Editing an antibody against thioredoxin

The target is a thioredoxin from Mycoplasmatota, one of a family of small proteins that reduce disulfide bonds.

Target sequence: MLREITEKEYKEQYASTQKGTYLLVFHALWCPPCRNFKHSLEELAEKDGVDIFRIDVDENRQLPGEFGVKNLPTWFIMKDGEVVEKVVGYHPYSELKEFVSKHL

The starting binder is an antibody Fv: VH: EVQLVQSGAEVKKPGASVKVSCKASGYTFTDSFMHWVRQAPGQGLEWIGGIVPDLNKAYYRRKFQGRVTMTADTSTSTVYMELSSLRSEDTAVYYCARLPWSDVGYSDSGDYWGQGTLVTVSS VL: DVQVTQSPSSLSASVGDRVTITCRSSQSLEQGLFNFFISWYLHKPGKAPQLLIYDISNRASGVPDRFSGSGSGTDFTLTISSLQPEDFATYYCLQKYGPSYTFGQGTKVEIK

The site on the target includes the loop residues L29, W30 and C31 and the helical residues P32, P33, R35, N36 and H39. Other loops contribute V57, D58, R61, V69, K70, L72, P73, G89 and Y90.

Binder residues are marked HC for the heavy chain or LC for the light chain, and unmarked residues are the target's. Numbering is sequential along each chain and follows no antibody scheme. All structures and binding outcomes here are computed, not measured. Each step edits the running best, which at first is the starting design.

Step 1 pairs HC D31->N with LC Q31->E. The aspartate lightly brushes P32, R35, N36 and H39, while the glutamine has no stable contact. Does predicted binding go down after these edits?

Prediction: Yes, it goes down, and both are dropped. HC N31 hydrogen bonds to R35 and N36, and LC E31 stays off the target. Losing a negative charge near R35 may outweigh the new bonds, though either edit could be responsible.

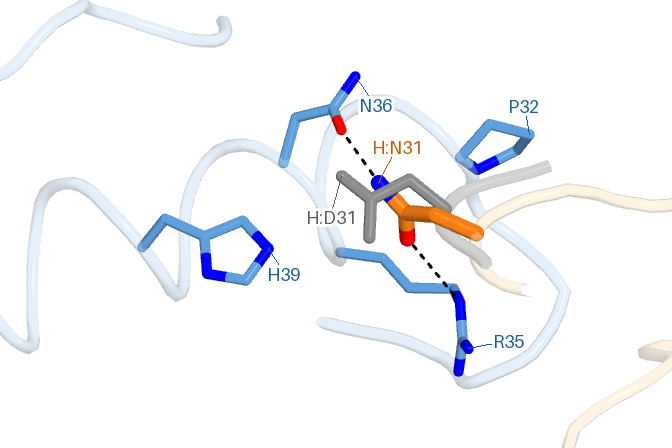
HC D31->N, with the old side chain in gray, the new one in orange, and target P32, R35, N36 and H39 in blue. The close-ups each come from a single predicted structure, whose polar contacts are dashed; some don't hold up in repeat predictions, and the text doesn't count them.

Step 2 is LC P99->E, replacing a CDR-L3 proline that rests against W30. Is this variant predicted to be the better binder?

Prediction: No, it is comparable, so the proline stays. Glutamate also lies against W30, but brings its charge close to the similarly charged D58. The preserved contact seems to make that tolerable.

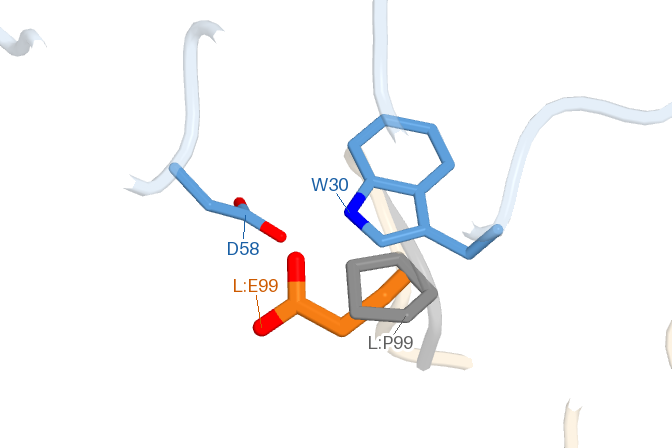
LC P99->E with target W30 and D58.

Step 3 combines HC T30->Q and HC Y59->F. The threonine makes a backbone hydrogen bond to R35, and the tyrosine leans on W30. Does the variant retain less predicted affinity than the running best?

Prediction: Yes, it retains less and is set aside. HC F59 still meets W30, but HC Q30 only grazes R35. The cost could come from the lost hydrogen bond, the missing tyrosine hydroxyl, or both.

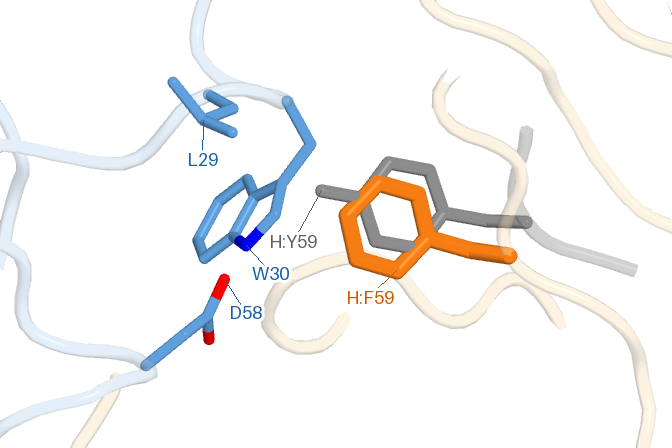
HC Y59->F with target L29, W30 and D58.

Step 4 makes HC Y59->H alone, changing the same CDR-H2 tyrosine beside W30. What is the expected outcome relative to the running best?

Prediction: Binding is likely to be greatly impaired, so the tyrosine stays. Histidine holds no steady contact, and HC Y106 trades Y90 for P32. The smaller, more polar ring probably cannot cover the tryptophan as tyrosine does.

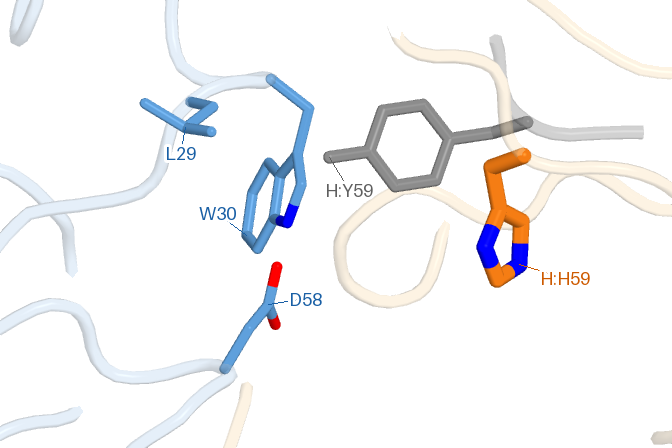
HC Y59->H with target L29, W30 and D58.

Step 5 is LC G98->L, at a CDR-L3 glycine that only just reaches W30. Does it weaken or strengthen modelled binding?

Prediction: It weakens binding and is not kept. Leucine does settle against W30, so the contacts do not explain the loss. The loop may need glycine's small size or backbone freedom.

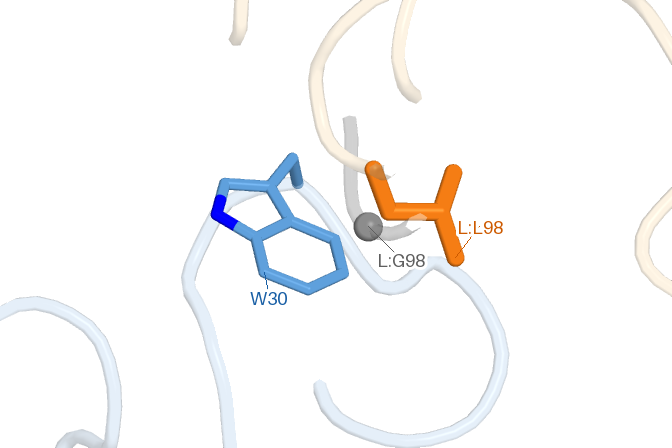
LC G98->L with target W30.

Step 6 joins HC V104->P and LC G32->A. The CDR-H3 valine skims V88, G89 and Y90, and the CDR-L1 glycine makes a backbone hydrogen bond to K70. Is it true that this variant is predicted to bind more poorly?

Prediction: No, it binds more strongly, and both edits enter the running best. HC P104 skims V88 and G89, LC A32 has no stable contact, and LC N35 replaces LC F34 against W30. These contacts offer no clear reason for the gain. Both edits restrict the backbone and might steady their loops, but neither can be credited alone.

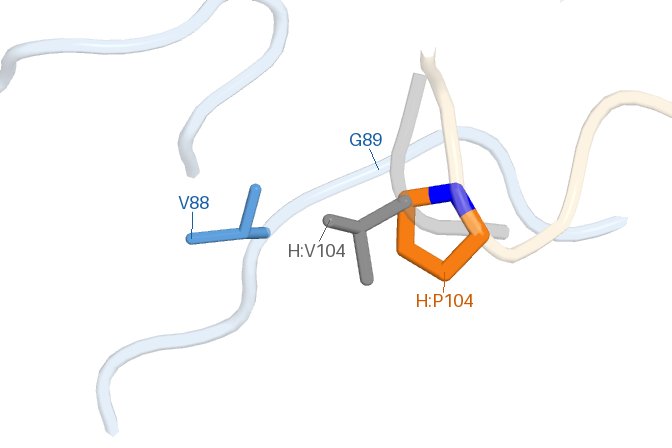
HC V104->P with target V88 and G89.

Step 7 is HC D31->I. In the new running best, this CDR-H1 aspartate lies against R35 and hydrogen bonds to H39. Does predicted binding fall after the edit?

Prediction: Yes, it falls, and the aspartate stays. Isoleucine keeps the R35 contact without the H39 bond. HC T30 also loses its bond to R35, HC V52 slips off R35, and HC F33 leaves P32. A hydrophobic side chain seems poorly suited to this polar patch.

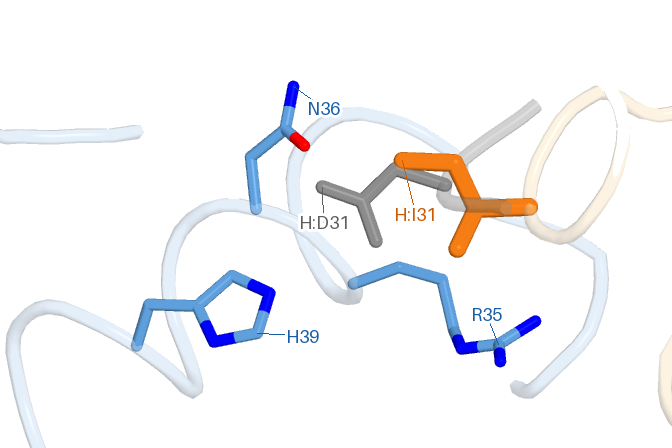
HC D31->I with target R35, N36 and H39.

Step 8 is LC P99->A, again at the proline resting on W30. Is this variant predicted to bind better?

Prediction: No, it binds worse and is dropped. Alanine still touches W30, but HC D31 loses its H39 bond, HC F33 leaves P32, and HC K57 leaves L29. Since glutamate is tolerated here, alanine's small size is a likelier cause than the loss of the ring itself.

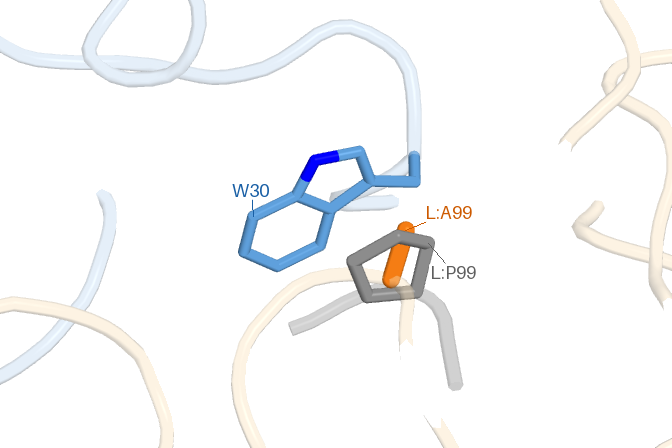
LC P99->A with target W30.

Step 9 pairs HC Y59->N with HC Y106->D. The first tyrosine sits against W30, and the second, in CDR-H3, spreads over P32, P33, N36 and Y90. Does the variant retain less predicted affinity?

Prediction: Yes, far less, and both tyrosines stay. The binder can no longer be placed on the target with confidence, so new contacts cannot be described. Swapping broad rings for short polar groups plausibly removes too much packing, though each edit's share is unknown.

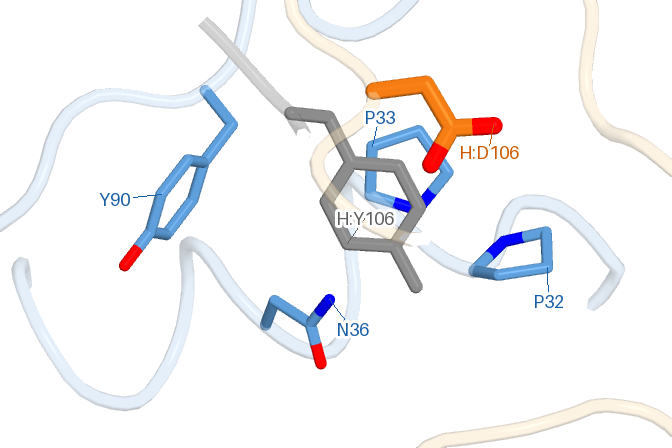
HC Y106->D with target P32, P33, N36 and Y90.

Step 10 is HC D31->M, replacing the aspartate that meets R35 and bonds to H39. What binding outcome is expected?

Prediction: Binding is likely impaired, and the running best stands. Methionine lies along R35 and N36 without bonding to H39, while HC F33 loses W30 and P32, and HC V52 loses R35. Asparagine, isoleucine and methionine all remove the negative charge, which suggests that charge matters here.

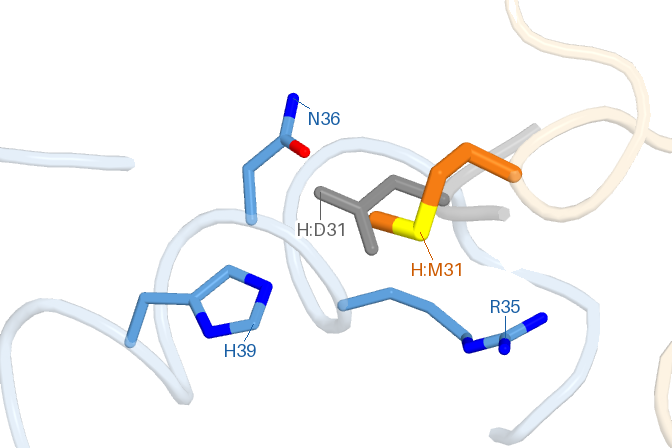
HC D31->M with target R35, N36 and H39.

Step 11 is HC K57->N, at a CDR-H2 lysine lying against L29. Does it weaken or strengthen predicted binding?

Prediction: It weakens binding sharply, so the lysine stays. Asparagine hardly reaches L29. HC P104 gains contact with V88, but HC F33 loses P32, HC D103 loses Y90, and HC Y106 loses N36. Lysine's long hydrocarbon stem probably suits the leucine in a way that a short amide cannot.

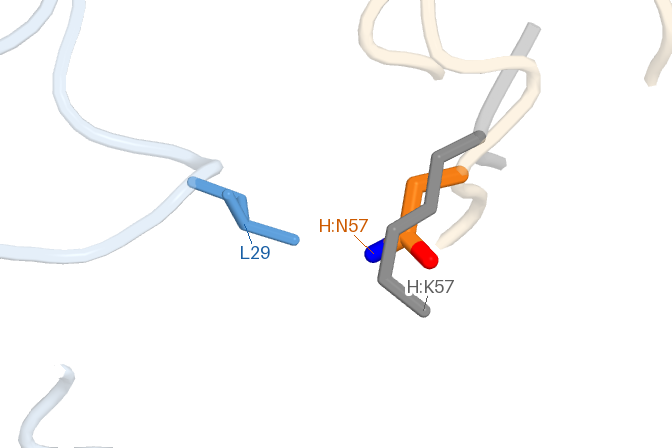
HC K57->N with target L29.

Step 12 combines HC W101->K and LC N35->M. The CDR-H3 tryptophan covers W30, C31, P32 and P33. The CDR-L1 asparagine touches W30 and L72 and pairs backbone to backbone with K70. Both hydrogen bond to the L72 backbone. Is it true that the variant is expected to bind more poorly?

Prediction: Yes, much more poorly, and neither edit is kept. HC K101 finds no lasting contact, and LC M35 touches W30 and N71 without the old hydrogen bonds. Lysine seems a poor match for this nonpolar patch, but the light chain edit may also contribute.

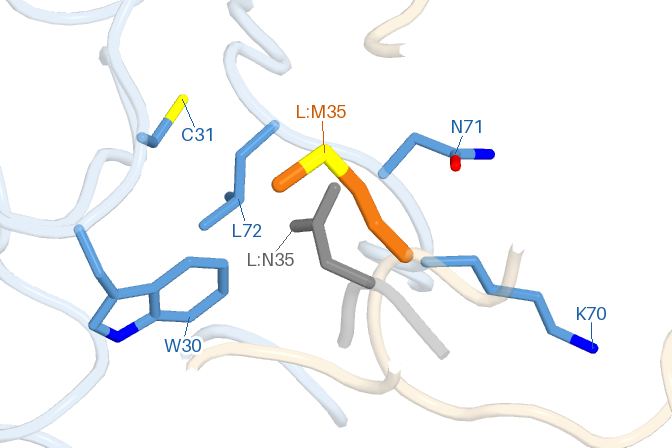
LC N35->M with target W30, C31, K70, N71 and L72.

Step 13 repeats LC P99->E, now with the step 6 edits in place and the proline still against W30. Does predicted binding go down?

Prediction: No, it stays level, and the running best is unchanged. Glutamate again touches W30 and sits near D58, while LC N35 shifts from W30 to N71. Its methylene groups may stand in for the proline ring.

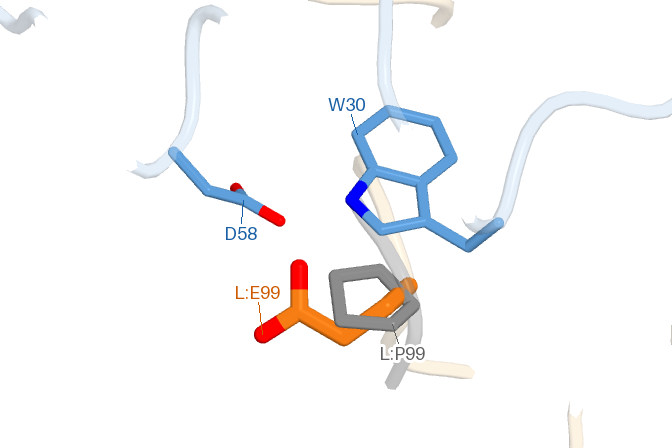
LC P99->E with target W30 and D58.

Step 14 is LC G98->Y, at the glycine on the fringe of W30. Is this variant predicted to be the better binder?

Prediction: No, it is worse, and glycine stays. Tyrosine presses against W30 and LC L33 gains a backbone bond to K70, but LC N35 loses its W30 contact. As with leucine, added bulk makes contact without helping, possibly because it disturbs the loop.

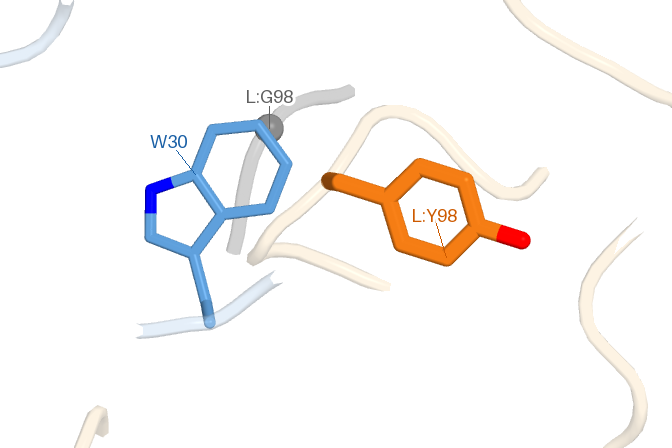
LC G98->Y with target W30.

Step 15 pairs HC F33->I with HC D54->Q. The phenylalanine contacts W30 and P32, and the aspartate forms a salt bridge with R35. Does the variant retain less modelled affinity?

Prediction: Yes, it retains less, and both edits are dropped. HC I33 keeps W30 but not P32, and HC Q54 offers R35 a hydrogen bond in place of the salt bridge. The bond from HC D31 to H39 also goes. Reduced packing, lost charge or both could explain the result.

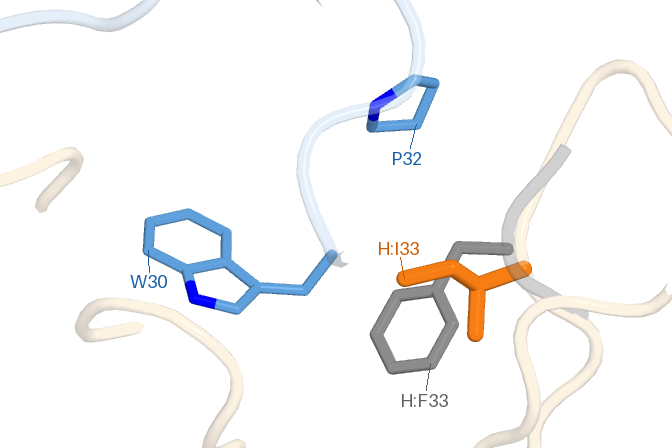
HC F33->I with target W30 and P32.

Step 16 is HC S107->P, at a CDR-H3 serine with no stable target contact. What is the expected outcome relative to the running best?

Prediction: Binding is likely improved, and the edit is carried forward. Proline makes no stable contact either, although LC F34 regains W30. The benefit appears indirect, perhaps from a stiffer CDR-H3 that holds neighboring residues in place.

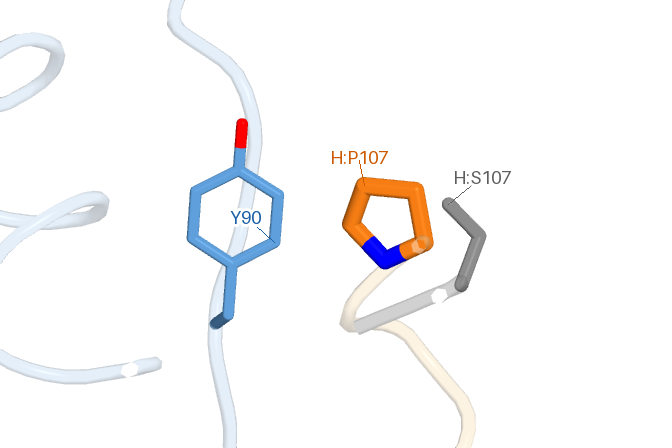
HC S107->P with target Y90.

Step 17 combines HC T30->V and HC V52->Y. The threonine has its backbone bond to R35, and the CDR-H2 valine lightly touches L29, W30 and R35. Do the edits weaken or strengthen predicted binding?

Prediction: They weaken it greatly and are discarded. HC Y52 lies against R35, but HC V30 loses contact. HC F33 comes off W30 and P32, and HC W101 loses its L72 bond, while LC F34 gains P64 and L72. The larger ring may push its neighbors out of position, though its effect cannot be separated from that of losing the threonine.

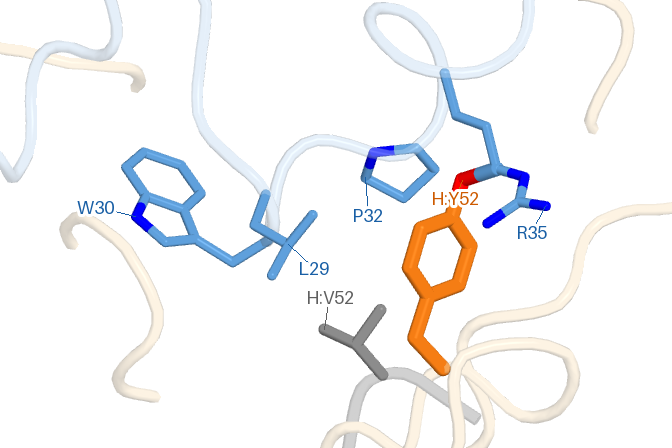
HC V52->Y with target L29, W30, P32 and R35.

Step 18 is LC L33->K, at a CDR-L1 leucine that grazes R61, V69 and K70. Is it true that this variant is predicted to bind more poorly?

Prediction: No, binding is comparable, and the leucine stays. Lysine grazes only K70. LC F34 gains P64, V69 and L72, while HC W101 loses its L72 bond and LC N35 leaves W30. These changes may roughly cancel.

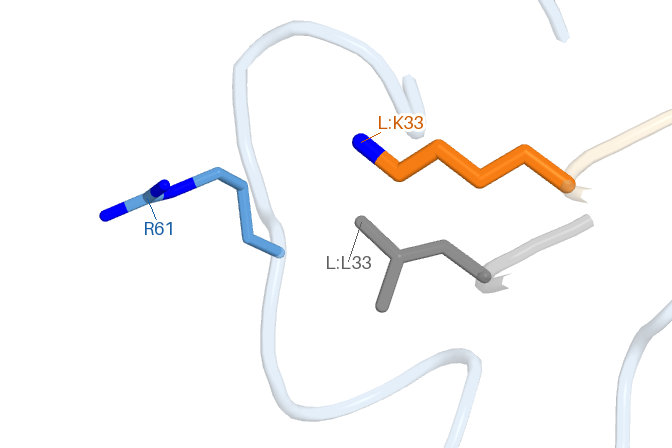
LC L33->K with target R61.

The best design overall comes from step 16 and carries HC V104->P, HC S107->P and LC G32->A. It is predicted to bind better than the start, with a confidently modelled interface in which LC E30 and LC A32 both make backbone hydrogen bonds to K70.

Final design: VH: EVQLVQSGAEVKKPGASVKVSCKASGYTFTDSFMHWVRQAPGQGLEWIGGIVPDLNKAYYRRKFQGRVTMTADTSTSTVYMELSSLRSEDTAVYYCARLPWSDPGYPDSGDYWGQGTLVTVSS VL: DVQVTQSPSSLSASVGDRVTITCRSSQSLEQALFNFFISWYLHKPGKAPQLLIYDISNRASGVPDRFSGSGSGTDFTLTISSLQPEDFATYYCLQKYGPSYTFGQGTKVEIK

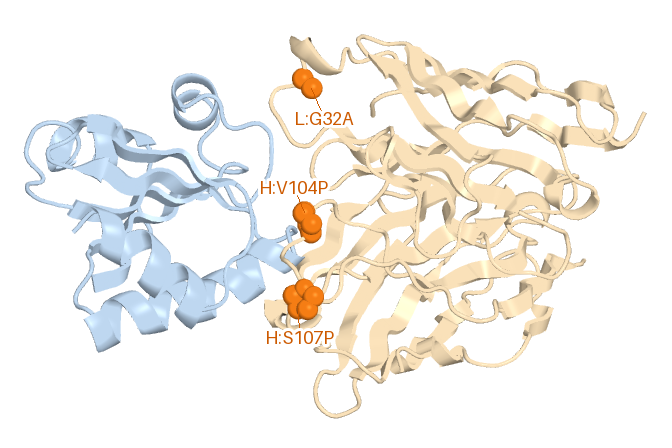
The final complex, with the target in pale blue, the binder in pale orange, and side chains that differ from the start as orange spheres.

The predictions favor a binder that surrounds the target's W30, P32 and P33 with aromatic side chains, here HC F33, HC Y59, HC W101 and HC Y106. The evidence is most direct for HC Y59, since the others change only in paired edits. They also favor a long side chain at HC 57 against L29, and proline or glutamate over alanine at LC 99.

Near R35 and H39, the preference is for negative charge, at HC D31 and probably HC D54, alongside the backbone bond from HC T30. CDR-L1, including LC N35, holds K70 through backbone hydrogen bonds, while HC D103 bonds to the backbone of Y90.

The predictions argue against removing those charges, shrinking the aromatic rings, or adding bulk at LC G98 and possibly HC V52, even when that creates a new contact. They favor keeping the main contacts intact and making edits that may steady the loops around them.